Side-chain edits to a minibinder against a UspA family protein

The target is a nucleotide-binding universal stress protein of the UspA family from Negativicoccus succinicivorans, possibly one domain of the full protein.

Target sequence: MRYQTILVALDGSDHAQLALEAAVTLAEKFGSRLILTHIMDIQYFTTAWFEPPRTRSEADDRVDYKPDTEAKLKETTDYQREFGRRILATAKDHVPAGIDYEIAYTVGSPREDLLKMADTYKADLIVMGSRGMGTLASMLVGSVSSYVVQHAEVPVLVIKQ

Starting binder sequence: SKMEKAIKKFEKLIKRIKKRIKKAKEAEDLDEEKLEALEVMLIMSKFSYKLLKKAFENGEDDSEVKYYEDFIEFMEDILDN

In silico complex, binder last:
């Protein structure tokens, strides 16, 4: 019986919400368990907060960081962590009683870590949005979904619109 | 109420982020990393806004309003830089 363990990629985007709804529908039809997955990629804001260093040599020839950069990075990380917690809590509320699920959370790279989690959880289907966090609006398909489709060893269902 | 005030602030924040995204896309020197960060901010803000609206529609108390107000202030601080 195929599609018994469905990994769902969640990032707070509208497309990820559509993907969750599709995965729930499939789980209702096939009796599947769901792996509700969020990968926190803290690097989205890293380059937005740093100016490139001009010199790095001595203690007094430090990198030209903005004075409050470290504090702002910590705040950003704290808000991303809370955001991820709320994504997963919301996703749990959308899973009907009678459907088994697990939570899969890590800090990392969505491209590589979604594939690793699919392997770890023995998922036989990955369900994800065509576009997600960080995808340029002009793109039809985001880089994460493109990469997962190309490299996954299991079927991938990509939800558009 | 406090929730209604926060909802209106979120709506203003989301409009501001969308305007910045439009300006970033029209810039002569497109900064893709800045645009990506703005797109992430938009998704985070839209998701949080939907949660607050749902809490208001469900008649939930104001216990989490402080979180949403601080979130908005944080996002506005990023936009001000």
């Amino acid at each position: 019986m195929r599609y018994q363990t469905i990994l769902v990629a969640l990032d707070g985007s509208d497309h990820a919400q559509l993907a969750l709804e599709a995965a729930v529908t499939l789980a209702e039809k096939f009796g599947s368990r769901l792996i509700l997955t969020h990968i926190m990629d803290i690097q989205y804001f890293t380059t937005a907060w740093f100016e490139p260093p001009r010199t790095r040599s001595e203690a007094d020839d430090r990198v030209d960081y903005k004075p409050d950069t470290e504090a702002k990075l910590k705040e950003t990380t704290d808000y991303q962590r809370e955001f991820g917690r709320r994504i997963l809590a919301t996703a749990k509320d959308h899973v009907p009683a009678g459907i088994d699920y697990e939570i899969a959370y890590t800090v990392g790279s969505p491209r590589e870590d979604l594939l690793k989690m699919a392997d770890t959880y023995k998922a036989d289907l990955i369900v994800m949005g065509s576009r997600g966090m960080g995808t340029l609006a002009s793109m039809l398909v985001g880089s994460v979904s493109s990469y997962v489709v190309q490299h996954a060893e299991v079927p991938v269902l990509v939800i558009k619109q | 109420s406090k929730m209604e005030k926060a909802i209106k602030k979120f709506e203003k924040l989301i409009k501001r982020i969308k305007k910045r995204i439009k300006k970033a896309k029209e810039a002569e020197d497109l900064d893709e990393e800045k645009l990506e960060a703005l797109e992430v901010m938009l998704i985070m803000s839209k998701f949080s806004y939907k949660l607050l609206k749902k809490a208001f529609e469900n008649g939930e108390d104001d216990s989490e309003v402080k979180y949403y107000e601080d979130f908005i202030e944080f996002m506005e601080d990023i936009l001000d830089n």

The site combines helical target residues, including Y44, F45, W49, Y79, F83 and R86, with loops around G12 and M133. The binder, 81 residues long, meets it mainly through its second and third helices. All structures and binding effects here are computed by a model, not measured. Each variant is made from, and compared with, the best design so far, and edited residues always belong to the binder.

Variant 1 is E64->L + Y68->M, and predicted binding is greatly reduced. From helix 3, E64 forms a salt bridge and Y68 a hydrogen bond with target R86. Leucine only grazes that arginine and methionine finds no stable contact, so the loss of polar partners for R86 probably explains the result.

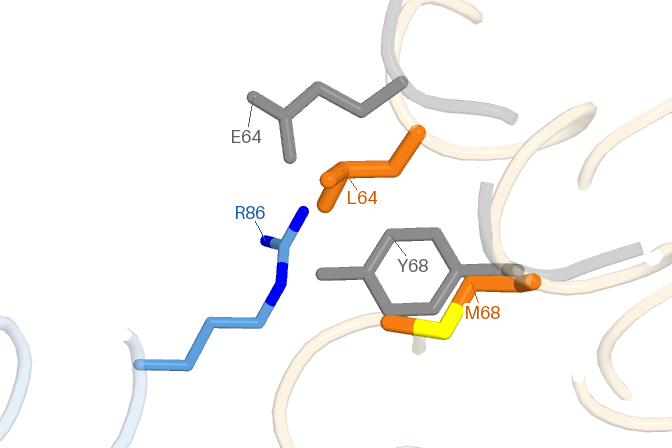
E64->L + Y68->M beside target R86, with old side chains in gray, new ones in orange and target residues in blue. Dashes in these pictures mark polar contacts in a single prediction; the discussion ignores those that don't recur across predictions.

Variant 2, V40->W, reduces predicted binding. The helix 2 valine lies against target Y44, F45 and M133, and tryptophan keeps all three while reaching F83. The contacts alone do not explain the decline, though the large ring may crowd the interface.

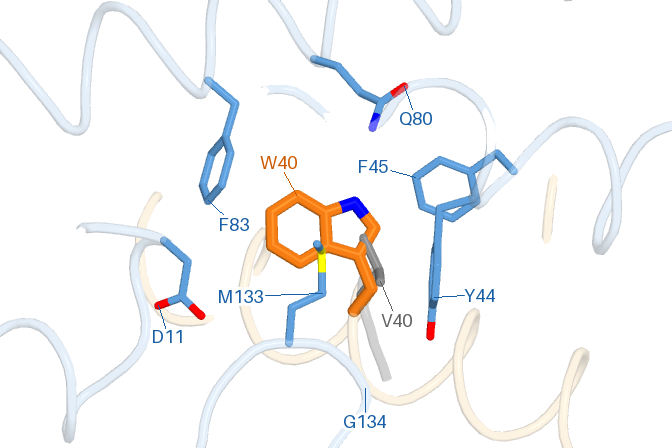
V40->W among target Y44, F45, F83 and M133.

With F47->A, variant 3, predicted binding is sharply reduced. The helix 2 phenylalanine sits against target G12, F83, R86 and I87, and without its ring the binder cannot be placed with confidence. This suggests that F47 is an anchor.

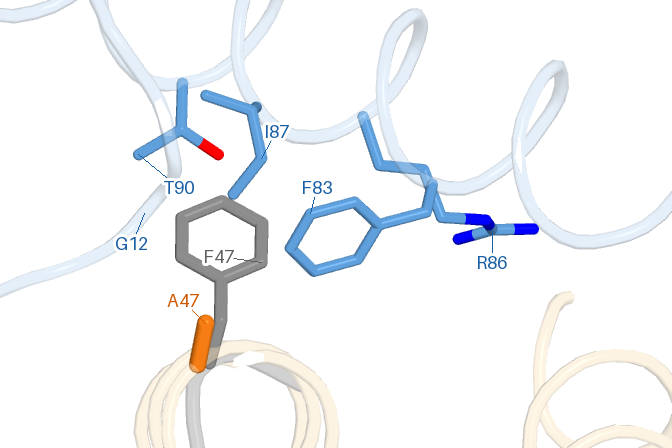
F47->A with target G12, F83, R86 and I87.

Variant 4 combines E33->A + Y67->F and improves predicted binding. On helix 2, alanine settles against target T47, which glutamate hardly reached. On helix 3, phenylalanine retains the tyrosine's contacts with target Y79, E82 and R86, so the hydroxyl appears dispensable. Binder M44 and F71 also gain contacts with target Y79. Neither edit can be credited alone, and both are carried forward.

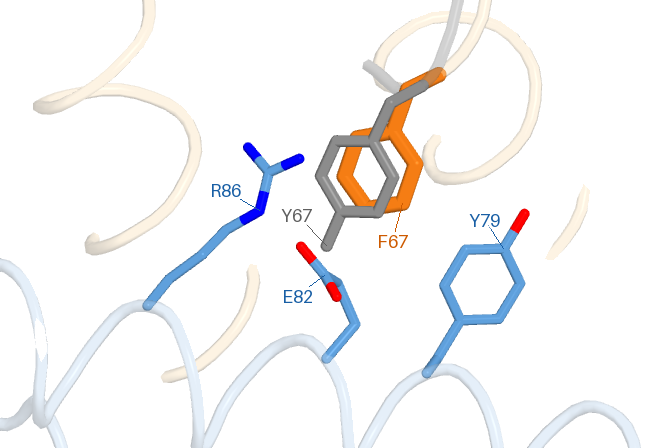
Y67->F beside target Y79, E82 and R86.

In variant 5, V40->Q + I78->L, predicted binding is improved. Glutamine stays against target Y44 and F45 but gives up M133. On helix 3, packing between I78 and target W49 gives way to a backbone hydrogen bond with L78, and binder M41 now reaches W49 too. A closer fit around this tryptophan may be responsible, although the edits are not separated. Both join the best design so far.

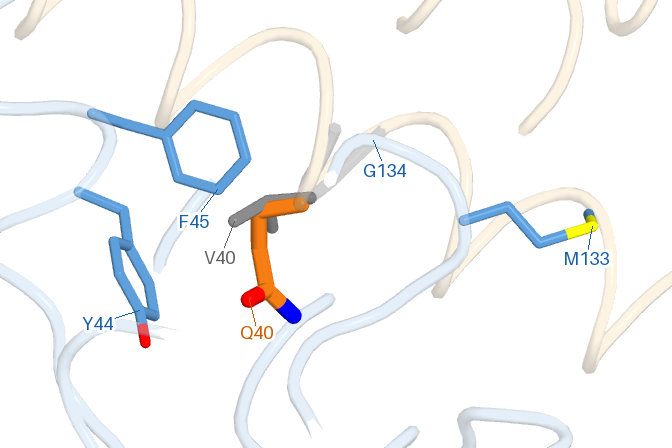
V40->Q near target Y44, F45 and M133.

Variant 6 introduces F47->K, which strongly reduces predicted binding. Lysine leaves the ring's place by target G12, R86 and I87 and lies against M133. The binder shifts, and its A33, K34 and A37 lose contacts with target T47, W49 and F45. A positive charge probably suits neither the nonpolar surface nor the neighboring arginine.

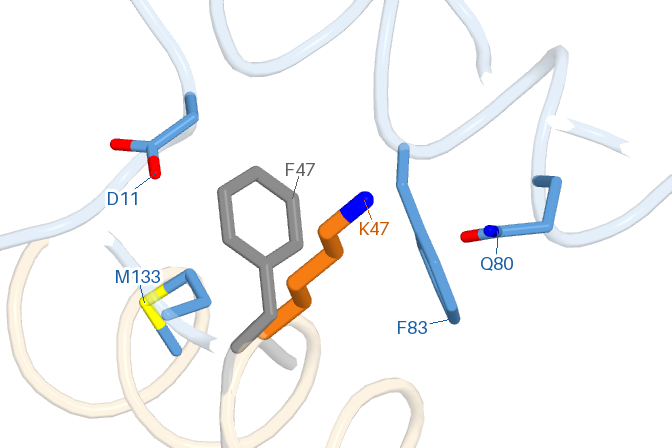
F47->K near target F83 and M133, with the old binder laid onto the new pose.

K25->E, variant 7, leaves predicted binding essentially unchanged. The helix 1 lysine hydrogen-bonds to the backbone of target G134, whereas glutamate bonds to T135 and touches L136. One loop contact seems to substitute for another, and K25 is retained.

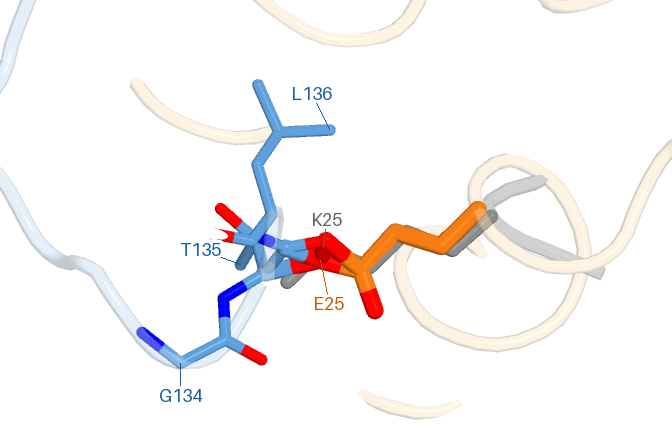
K25->E beside target G134, T135 and L136.

Variant 8 carries A33->T + A37->Y, and predicted binding is much reduced. Threonine keeps target A48 but loses T47. Tyrosine, on helix 2, preserves the alanine's contacts with target F45 and W49, adding A48 and a hydrogen bond to W49. However, binder K34 loses target W49, and binder M44 and F71 lose contacts with target Y79. The extra bulk may prevent the helices from seating closely.

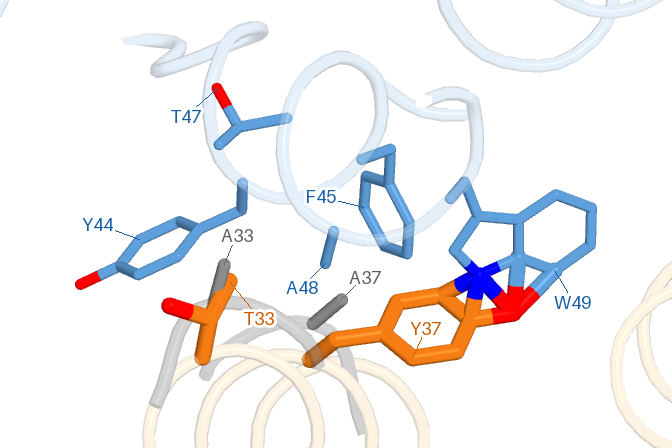
A33->T + A37->Y with target F45, T47, A48 and W49.

Variant 9, A37->L + D70->L, reduces predicted binding by a wide margin. L37 trades target W49 for Y44, while binder A33, L38 and Q40 lose contacts nearby. Position 70, on helix 3, keeps its backbone hydrogen bond with target Y79. Together with variant 8, this suggests limited room at position 37, although neither variant isolates that position.

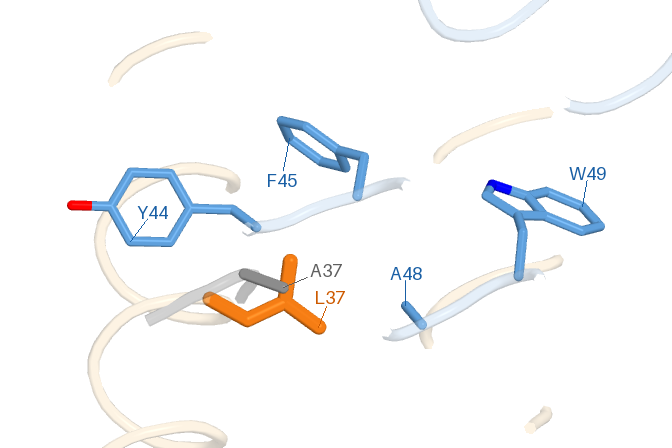
A37->L among target Y44, F45, A48 and W49.

For variant 10, M41->K + E64->T, predicted binding is severely reduced. The helix 2 methionine rests on target F45 and W49, which lysine scarcely reaches, and binder A37 loses both rings as well. Threonine cannot maintain the salt bridge to target R86. Either the lost nonpolar packing or the lost charge pair could account for the decline.

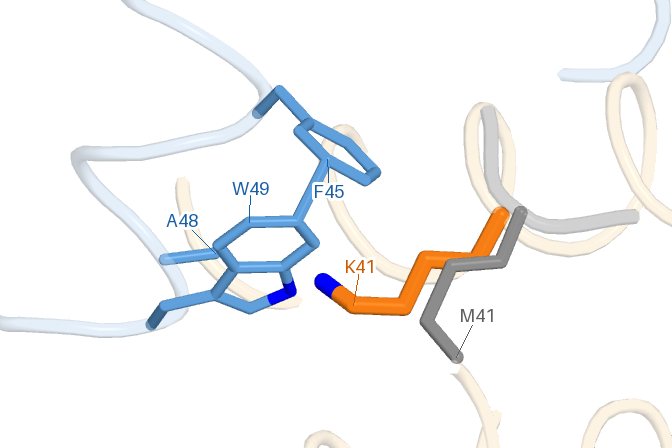
M41->K beside target F45, A48 and W49.

Variant 11 pairs E36->L + L51->D on helix 2, with reduced predicted binding. Leucine makes fuller contact with target Y44 than glutamate does, and aspartate replaces packing against target R86 with a salt bridge. These apparent gains do not explain the outcome. Possibly R86, already paired with binder E64, benefits more from nonpolar cover than from another acid.

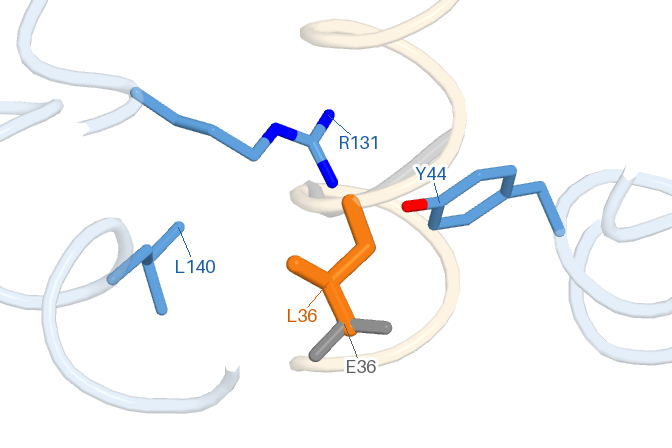
E36->L near target Y44, R131 and L140.

F47->M + F67->E, variant 12, markedly reduces predicted binding. Methionine contacts target F83, R86 and I87 but misses G12, and glutamate abandons the ring's contacts with target Y79, E82 and R86. Binder K50 loses its salt bridge to target D14, and binder E64 and Y68 release target R86. The two rings may help hold these polar pairs in position.

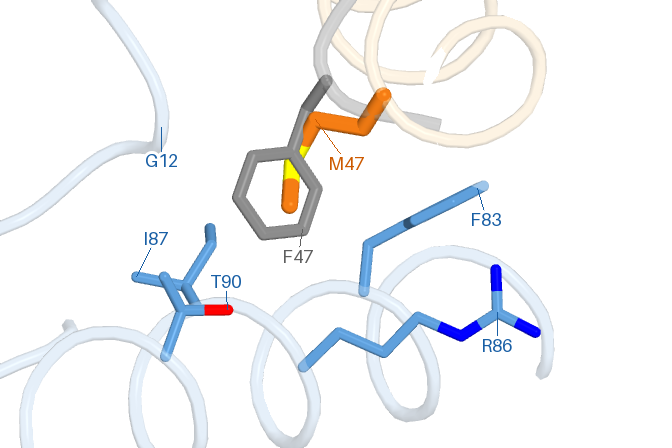
F47->M among target G12, F83, R86 and I87.

Variant 13 is K50->H, and predicted binding is greatly reduced. The helix 2 lysine forms a salt bridge with target D14, which the shorter, mostly neutral histidine only brushes. Binder I43 also comes away from target G12 and S13. A long, positive side chain thus appears to secure this edge of the site.

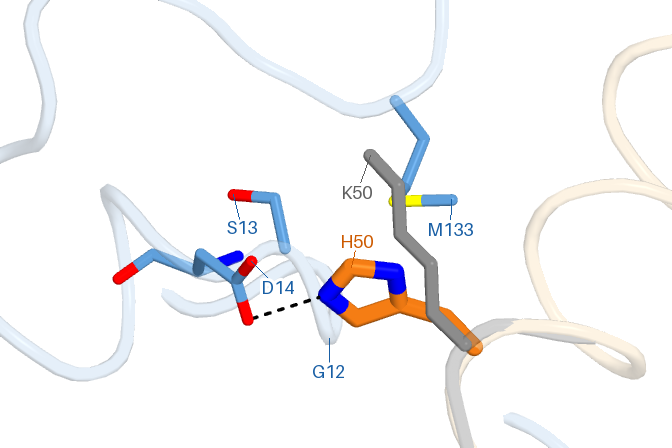
K50->H near target G12, S13 and D14, with the old binder laid onto the new pose.

In variant 14, E36->H + K46->L, predicted binding is reduced. Histidine gains contact with target Y44. Leucine, however, removes the salt bridge between K46 on helix 2 and target D14, along with most of its packing on target M133. That loss is the likelier cause, though both variants that replace E36 fare worse.

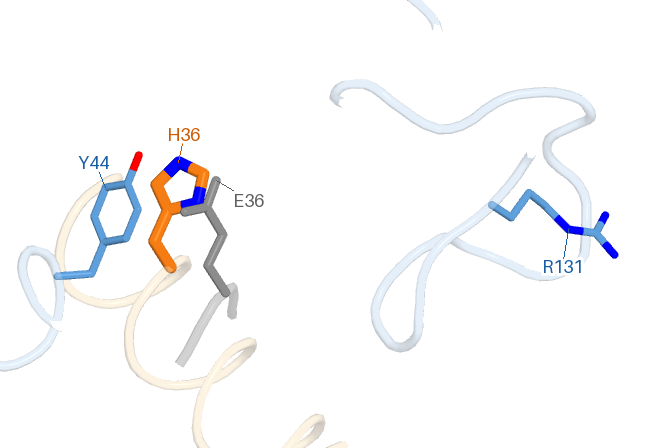
E36->H beside target Y44 and R131.

Variant 15, K50->I + L78->I, gives a large reduction in predicted binding. I50 cannot pair with the charge of target D14. Restoring I78 returns packing on target W49 in place of the backbone hydrogen bond, and binder M41 loses that tryptophan. Given variant 13, removal of K50 could be sufficient, so the contribution of position 78 remains uncertain.

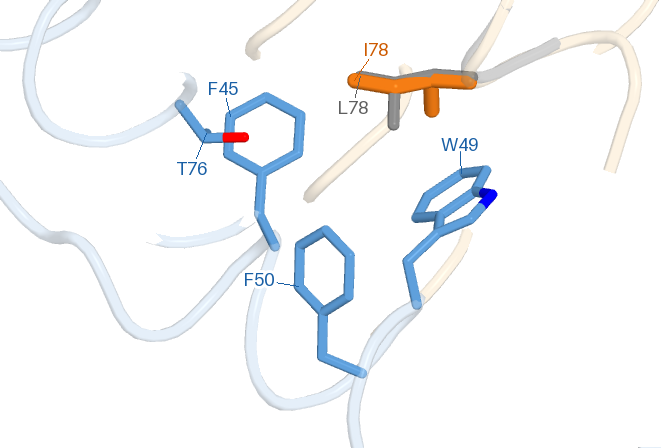
L78->I with target F45, W49, F50 and T76.

F67->N, variant 16, reduces predicted binding. The small polar amide makes no lasting contact where the ring spanned target Y79, E82 and R86, and binder F71 loses its backbone hydrogen bond with target Y79. This single edit supports a preference for a broad aromatic face at position 67.

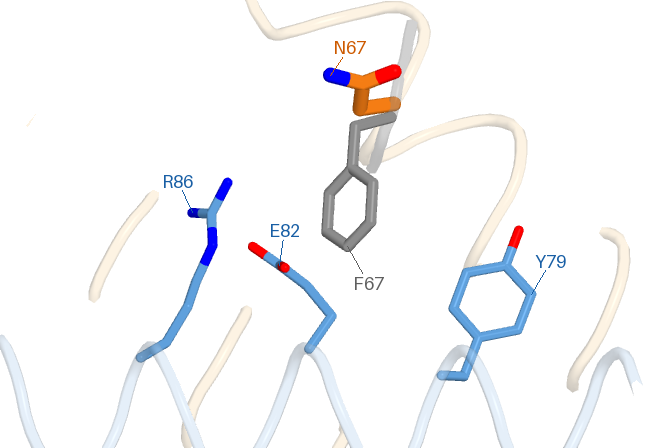
F67->N beside target Y79, E82 and R86.

With K34->G + Q40->A, variant 17, predicted binding is reduced. Glycine removes the helix 2 lysine's packing against target W49, and alanine exchanges target F45 for M133. Binder A37, L38 and L78 also lose their contacts with target W49. The shortened side chains probably leave the aromatic patch poorly covered, and glycine may loosen the helix.

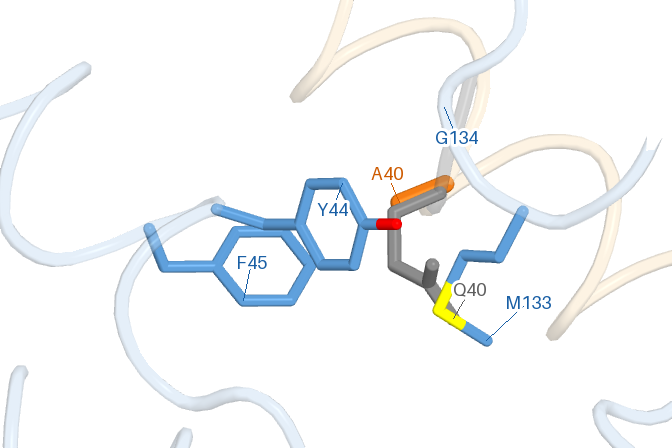
Q40->A near target Y44, F45 and M133.

Variant 18, S48->F, improves predicted binding. The helix 2 serine has no persistent target contact, whereas phenylalanine lies against target F83 and R86, next to binder F47. The ring probably covers previously unused surface, pairing with an aromatic neighbor and the arginine. Binder E39 gains target G134 while binder I43 loses target S13. The edit is kept.

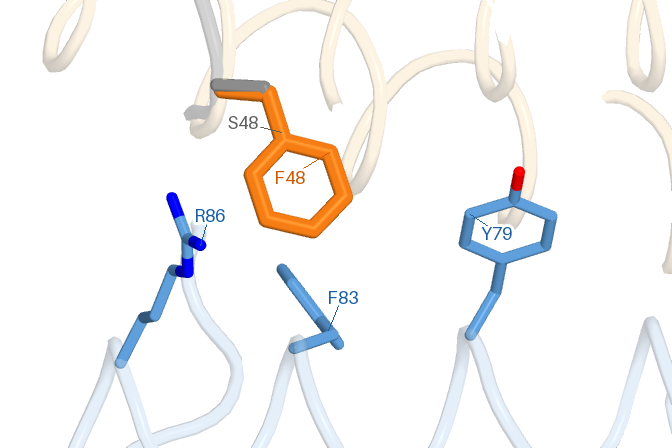
S48->F with target Y79, F83 and R86.

The best design overall is variant 18, which carries E33->A + V40->Q + S48->F + Y67->F + I78->L. Its interface is modelled with confidence, and its predicted binding is greatly improved over the start.

Final binder sequence: SKMEKAIKKFEKLIKRIKKRIKKAKEAEDLDEAKLEALEQMLIMSKFFYKLLKKAFENGEDDSEVKFYEDFIEFMEDLLDN

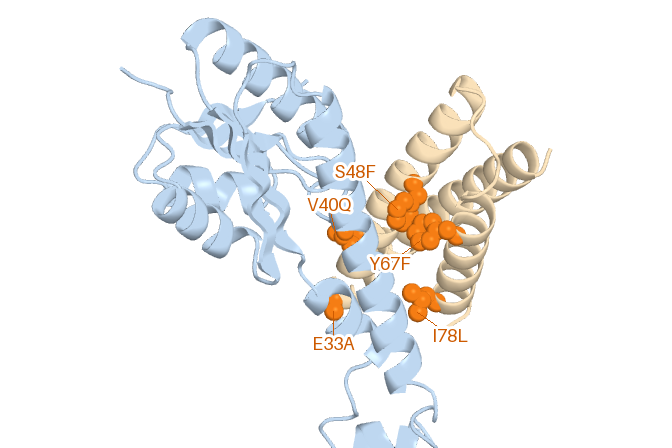
The final complex, with the target in pale blue, the binder in pale orange and side chains that differ from the start as orange spheres.

The predictions favor a binder that surrounds target F83 and R86 with aromatic rings, at binder positions 47, 48 and 67, while supplying target R86 with polar partners at 64 and 68. They also favor lysines facing target D14, most clearly K50 and probably K46. Binder M44, F71 and F74 complete the packing around target Y79, although their importance is untested. Against target Y44, F45, T47 and W49, the preferred surface has alanines at 33 and 37, medium-sized Q40 and M41, and L78, with the caveat that this evidence comes mostly from paired edits.

The models disfavor shrinking or charging position 47, replacing ring 67 with a small polar residue, removing the salt bridges, and placing tryptophan at 40 or, less certainly, bulky residues at 37. Added contacts alone do not ensure better predicted binding, and extra bulk is favored where it reaches unused surface while leaving the main contacts intact.